Scientist: The target is a STAS/SEC14 domain-containing protein from Oceanospirillales: MLSILPDTAGDLIVVQASDSLTADDYKDVLVPLIEEKLPTYGPLRVVIYLDPSFTGMEAGAIWEDAKLGLSHTEDFLRVALVGGPDWIEWATKLGNHLIKGETQHFEERQFLQALHWVDDAKA

The starting binder is a nanobody of 119 residues: QLQLVESGGGLVQPGGSLRLSCEASGFTLRGSPIYWYRQAPGKQRELVAFIGSEDLPSYADSVKGRFTISRDNAKNTVYLQMNSLRPEDTAIYYCVTHVSSGRTSETYWGKGTPVTVSS

Here is the predicted structure of the unmutated complex.
């Protein structure tokens, strides 16, 4: 499940991931939002907070995430992943290989640091 | 029904202090992320404080060192202690959480508690 947080505005996307992420979460929520914003705002900044209820991703969601990165390699300035299980560190490393921008993992206590970090990507 | 109720706002002089409370009904705050937002008239909503499931708080730079968020699980309440208040802290303050219920996720906002800082 992806929930769009109120901080989403302009070139900034902020979402909370809860329970299990599905391919439909990417296809119906995340991808349309990105493609709506890109023509107007250019490269985007993304924060994904992994809620404590988050248990993982369906295989279809993993594939959609990889396709999104590979289709938009220059369209993300910074992607912050906040919280989540231990394997999120490896997803962060994969993101750094898939896009030209930066992908970084933040602990739950660093949520507002993550928001500031993506906002500082003005260059 | 899930409900958040804020309280503790009011009128205060610059340099003063207030403690905001956010009490949950219908679910336990233990393990729930709680967001404190504020919105001044004519301005965008701003996230000022966050407390996650591990009781590890995070703050916006504009309030760091002045605001302290804490959780009291016995009272099912989250607090925002606001010290050294400034006129730019004037806003309506909201507590927010997101609750997953099976296939859906819903955002719950309190009604807000107004804070006015003026001499």
């Amino acid at each position: 499940m992806l929930s769009i947080l109120p901080d989403t505005a302009g070139d900034l996307i902020v979402v909370q991931a809860s329970d299990s992420l599905t391919a439909d979460d990417y296809k119906d929520v995340l991808v349309p939002l990105i493609e709506e914003k890109l023509p107007t705002y250019g490269p985007l900044r993304v924060v994904i907070y992994l809620d404590p209820s988050f248990t993982g991703m369906e295989a279809g969601a993993i594939w959609e995430d990889a396709k999104l990165g590979l289709s938009h390699t220059e369209d993300f300035l910074r992607v912050a992943l906040v919280g989540g299980p231990d394997w999120i560190e490896w997803a962060t490393k994969l993101g750094n290989h898939l896009i030209k921008g930066e992908t970084q993992h933040f602990e739950e206590r660093q949520f507002l640091q993550a928001l500031h970090w993506v906002d500082d990507a003005k260059a | 029904q899930l409900q958040l109720v804020e309280s503790g706002g009011g009128l205060v002089q610059p340099g003063g202090s207030l403690r905001l409370s956010c009490e949950a009904s219908g679910f336990t705050l233990r393990g729930s992320p709680i967001y404190w937002y504020r919105q001044a008239p004519g301005k965008q909503r701003e996230l000022v404080a966050f407390i996650g499931s591990e009781d590890l708080p995070s703050y916006a730079d504009s309030v760091k060192g002045r605001f302290t968020i804490s959780r009291d699980n016995a009272k099912n309440t989250v607090y925002l202690q606001m010290n050294s208040l400034r006129p730019e802290d004037t806003a309506i303050y909201y507590c927010v959480t997101h609750v997953s219920s099976g296939r859906t996720s819903e955002t719950y906002w309190g009604k807000g508690t107004p804070v006015t800082v003026s001499s």

How does it sit on the target?

Colleague: The prediction cannot place it with confidence. Every structure and outcome here is computed rather than measured. Residues are numbered sequentially along each chain, not by an antibody scheme.

Scientist: Is a variant with binder mutations Y35L, F50Q and R103N predicted to bind more or less avidly than the start?

Colleague: Less avidly, so the start stays. The mutations remove aromatic rings from CDR1 and CDR2 and a positive charge from CDR3. Neither design has a reliable pose, so contacts cannot explain the loss.

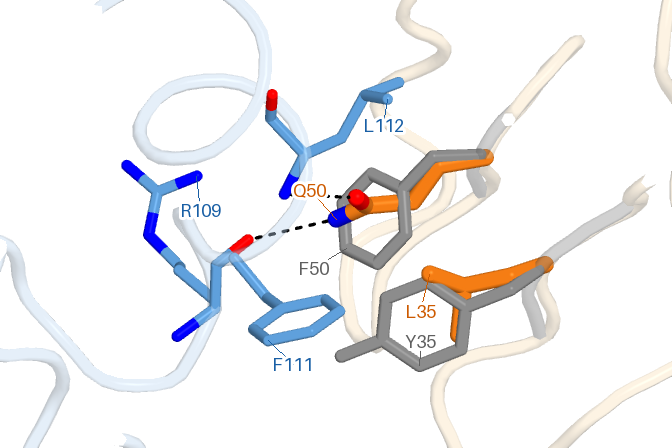
F50Q and Y35L near target R109, F111 and L112, with the old binder laid onto the new pose, old side chains gray, new ones orange and target residues blue. Each close-up shows one of several predicted models, with close polar atoms joined by dashes; the description keeps to bonds found in a majority of the models.

Scientist: Would S100R, in CDR3, strengthen the binder's grip?

Colleague: No, predicted binding stays roughly where it was. The long, positive side chain leaves the pose uncertain, and it is not kept.

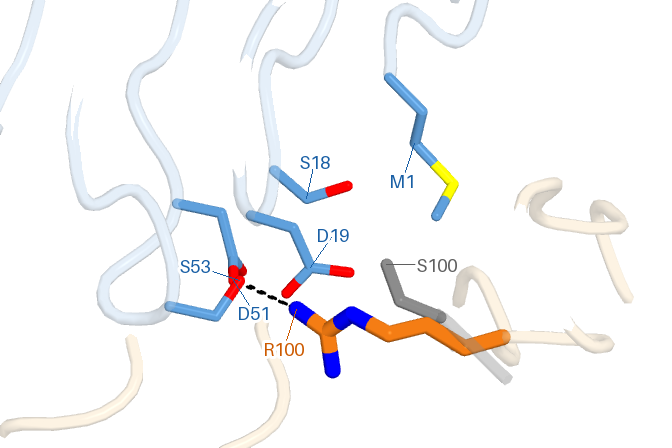
S100R with target M1, S18, D19, D51 and S53.

Scientist: Is the P33L variant a stronger or weaker binder than the start?

Colleague: Far stronger in the prediction, and it becomes the best design so far. The binder now has a confident placement, with its L33, in CDR1, against L5, Q16 and Y49 on the target's strands. Leucine probably supplies nonpolar reach that proline lacks, though freeing the backbone from proline's ring may also help.

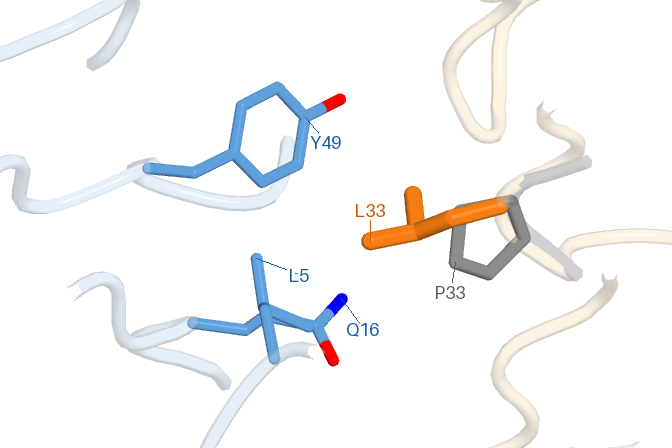
P33L with target L5, Q16 and Y49, the old binder laid onto the new pose.

Scientist: Assume L56T is added in CDR2. Is binding predicted to drop?

Colleague: No, it is predicted to rise, and T56 is carried forward. Leucine rests against target E108, whereas threonine also hydrogen-bonds to it and touches target R109. Elsewhere, binder D61 gains a hydrogen bond to target Q113, and binder H98 meets target P6. A smaller side chain may let the binder settle better against this loop.

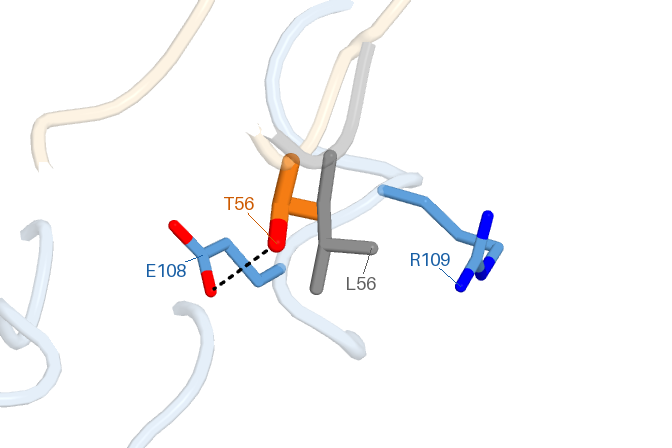
L56T with target E108 and R109.

Scientist: On this background, is S100R likely to strengthen binding?

Colleague: No, it is predicted to be neutral, so serine stays. Serine only grazes target M1, S3 and Q16. Arginine lies against target S18, hydrogen-bonds to it and forms a salt bridge with target D19. The cost of ordering and desolvating it may cancel those gains.

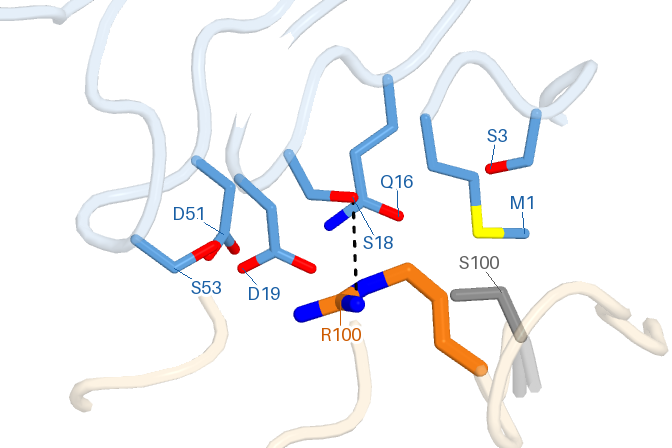
S100R with target M1, S3, Q16, S18, D19, D51 and S53.

Scientist: Does the E106A variant represent an improvement?

Colleague: No, computed binding is neither better nor worse, and E106 remains. Neither side chain at this CDR3 position makes lasting contact with the target, which probably explains why the charge matters little.

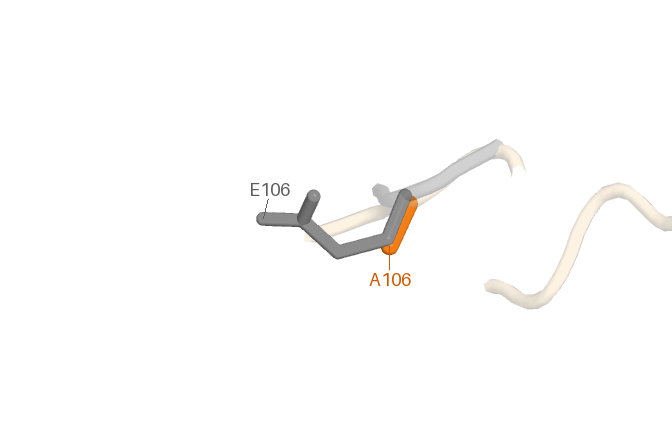
E106A, with no target residue close enough to be drawn.

Scientist: Would F50D, T56Y and S58F together bind more or less avidly than the best design so far?

Colleague: Far less avidly, by prediction, so they are dropped. Beforehand, binder F50 sits against target Y49, F111 and L112, and binder T56 bonds to target E108. Binder S58 hydrogen-bonds to the backbone of target R109, F111 and L112. Afterwards, no dependable pose remains. A charge in a hydrophobic patch or bulky rings along the target's loop could be responsible, but these CDR2 mutations cannot be judged separately.

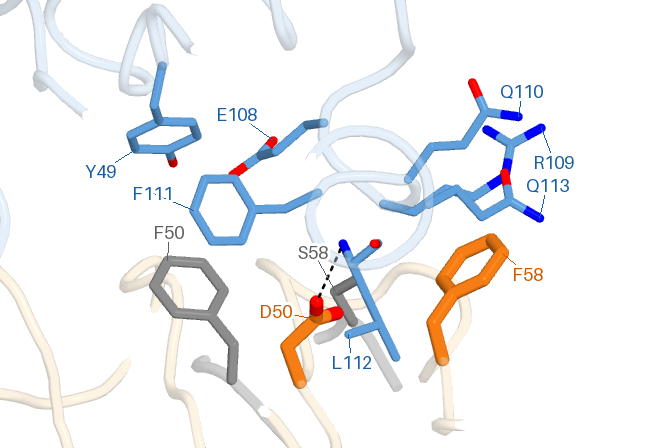
S58F and F50D with target Y49 and E108 through Q113.

Scientist: Would E54F, also in CDR2, tighten the grip?

Colleague: No, modelled binding stays about the same, and glutamate is retained. Both side chains lean on P52 in a target loop, so the ring finds no new partner.

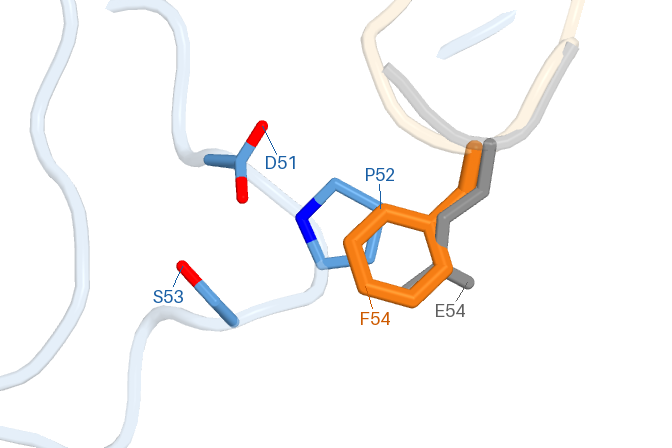
E54F with target D51, P52 and S53.

Scientist: Does F50L alone make a stronger or weaker binder?

Colleague: A much weaker one in the prediction, so F50 stays. Leucine keeps contact with target F111 but loses Y49 and L112. Binder Y35 also loses its packing and hydrogen bond with target D7, and binder H98 its bond to target S3. Being hydrophobic seems insufficient here, and the ring's size and flat shape may support the wider interface.

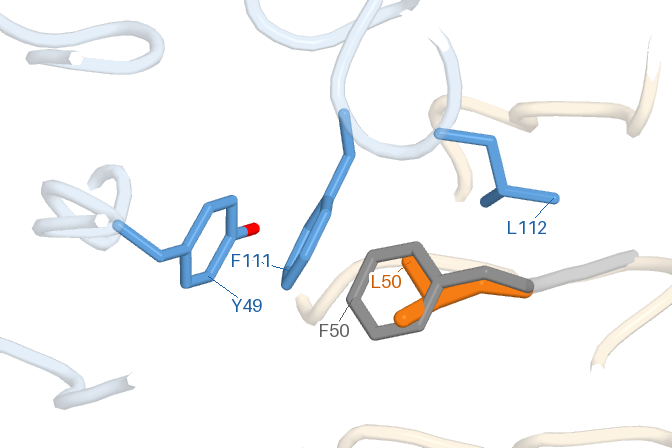
F50L with target Y49, F111 and L112.

Scientist: Suppose F50Y, Y59I and H98W are introduced. Is binding predicted to drop?

Colleague: Yes, sharply, and none is kept. The binder can no longer be placed reliably. Tyrosine adds a hydroxyl at the hydrophobic site of F50. Isoleucine replaces Y59 in CDR2, whose backbone bonds to target Q113. Tryptophan enlarges H98 in CDR3, which bonds to target S3 and touches L5 and P6. Any of them might disturb the fit.

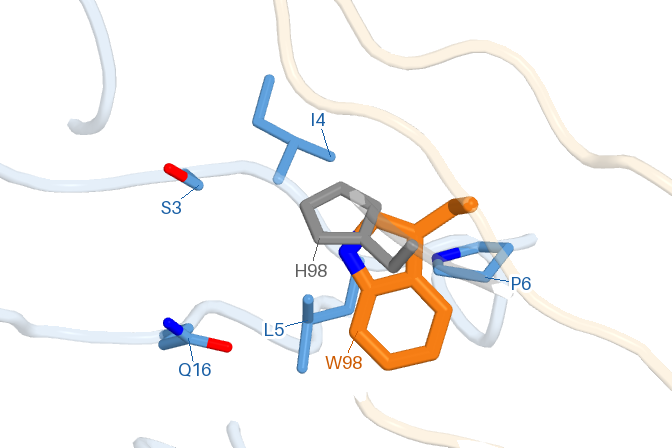
H98W with target S3, I4, L5, P6 and Q16.

Scientist: Are I34S and Y35F in CDR1, together with S100R, likely to strengthen binding?

Colleague: Yes, that is the prediction, and this becomes the best design so far. Position 34 has no steady contact before or after. Binder F35 stays on target P6 but, without the hydroxyl, lets go of D7. Binder R100 again engages target S18 and D19, and now also forms a salt bridge with D51. Binder Y37 and V96 gain packing on target D7 and P6 respectively, while binder F50 loses target L112 and binder H98 loses target P6. S100R alone is neutral, so the gain seems to need at least one CDR1 mutation, with or without help from arginine.

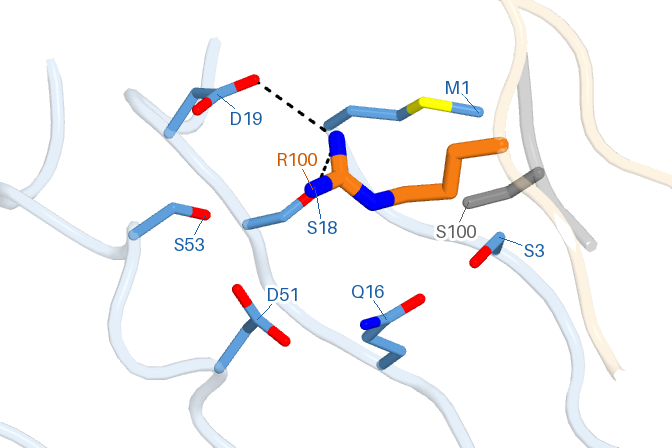
S100R with target M1, S3, Q16, S18, D19, D51 and S53.

Scientist: Does G52Y, in CDR2, improve on that?

Colleague: No, it is a predicted regression, and glycine stays. Glycine just brushes target Y49 and E108, while tyrosine presses on target Y49, D51 and P52. Binder L47 gains target F111, but binder S53 switches its hydrogen bond from target D51 to E108, and binder E54 and T56 lose target P52 and R109 respectively. The ring probably makes room for itself at its neighbours' expense.

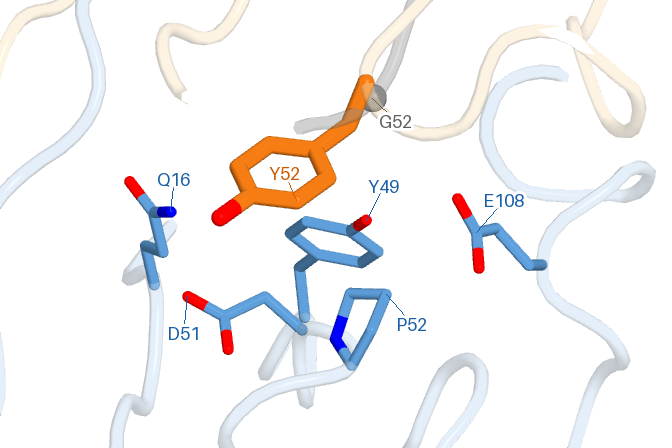
G52Y with target Q16, Y49, D51, P52 and E108.

Scientist: Does a variant with P57W, S58N and R100L bind more or less avidly?

Colleague: Less avidly, as modelled, so it is set aside. Tryptophan rests on target R109, which proline hardly reaches. Asparagine bonds to the target's backbone at E108, Q110 and F111, a shift from serine's pattern. Leucine touches target M1 but gives up arginine's hydrogen bond and salt bridges. Binder L47 and W109 gain packing on target F111 and P6 respectively. The lost charge pairing or shifted bonds may outweigh the extra packing, but no single cause is isolated.

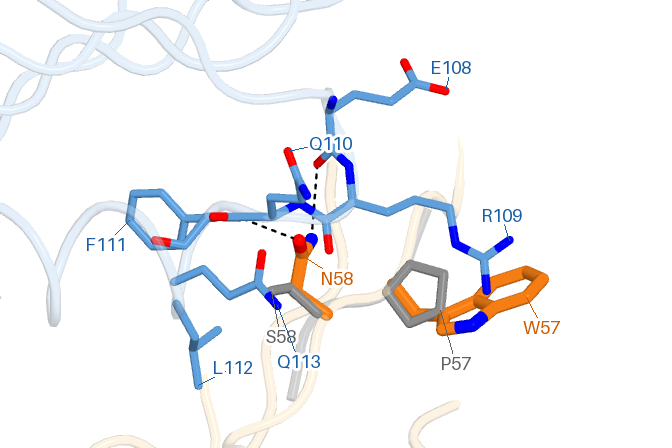
S58N and P57W with target E108 through Q113.

Scientist: Would F50L, S58Q and R100Y strengthen the grip?

Colleague: No, they greatly weaken the predicted grip and are discarded. The pose becomes uncertain once the binder loses its ring against target Y49 and F111, its short serine at the target's backbone and its charge beside target D19 and D51. F50L is very damaging alone on an earlier background, so it may account for much of this.

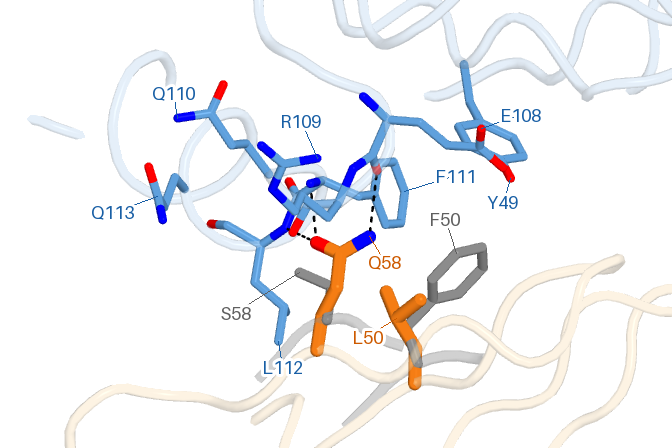
S58Q and F50L with target Y49 and E108 through Q113.

Scientist: Is the T56V variant stronger or weaker than the best design so far?

Colleague: Neither, it is predicted to be about on par, and threonine stays. The similarly shaped valine keeps the packing on target E108 and R109 without the hydrogen bond. That suggests threonine's advantage over leucine comes mainly from its compact shape.

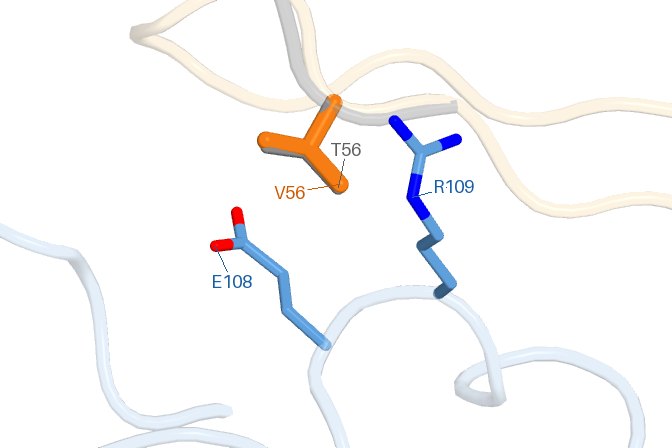
T56V with target E108 and R109.

Scientist: Which design ranks best overall?

Colleague: The one carrying P33L, I34S, Y35F, L56T and S100R. It has a confident interface and is predicted to bind far better than the start: QLQLVESGGGLVQPGGSLRLSCEASGFTLRGSLSFWYRQAPGKQRELVAFIGSEDTPSYADSVKGRFTISRDNAKNTVYLQMNSLRPEDTAIYYCVTHVRSGRTSETYWGKGTPVTVSS

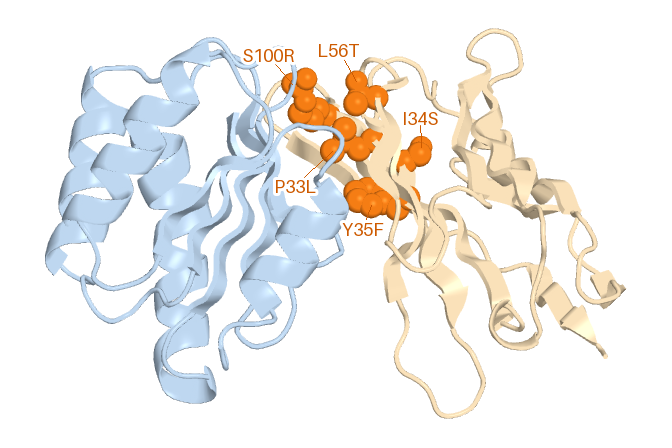
The whole final complex, with the target pale blue, the binder pale orange and side chains that differ from the start as orange spheres.

Scientist: So what does this target want from a binder?

Colleague: The predictions favor a hydrophobic centre, with leucine at binder position 33 against target L5, Q16 and Y49, and phenylalanine at 50 against target Y49 and F111. They favor small residues nearby in CDR2: glycine at 52, threonine or valine at 56, and probably serine at 58 to bond with the target's backbone. Arginine at 100 suits target D19 and D51, though a gain appears only alongside binder S34 and F35.

They disfavor proline at 33, leucine at 50 or 56, and a bulky ring at 52. Every combination that replaces binder F50, S58 or H98 also fares worse, while positions 54 and 106 tolerate the mutations tried. Extra contacts alone do not ensure better predicted binding, especially when they displace existing ones.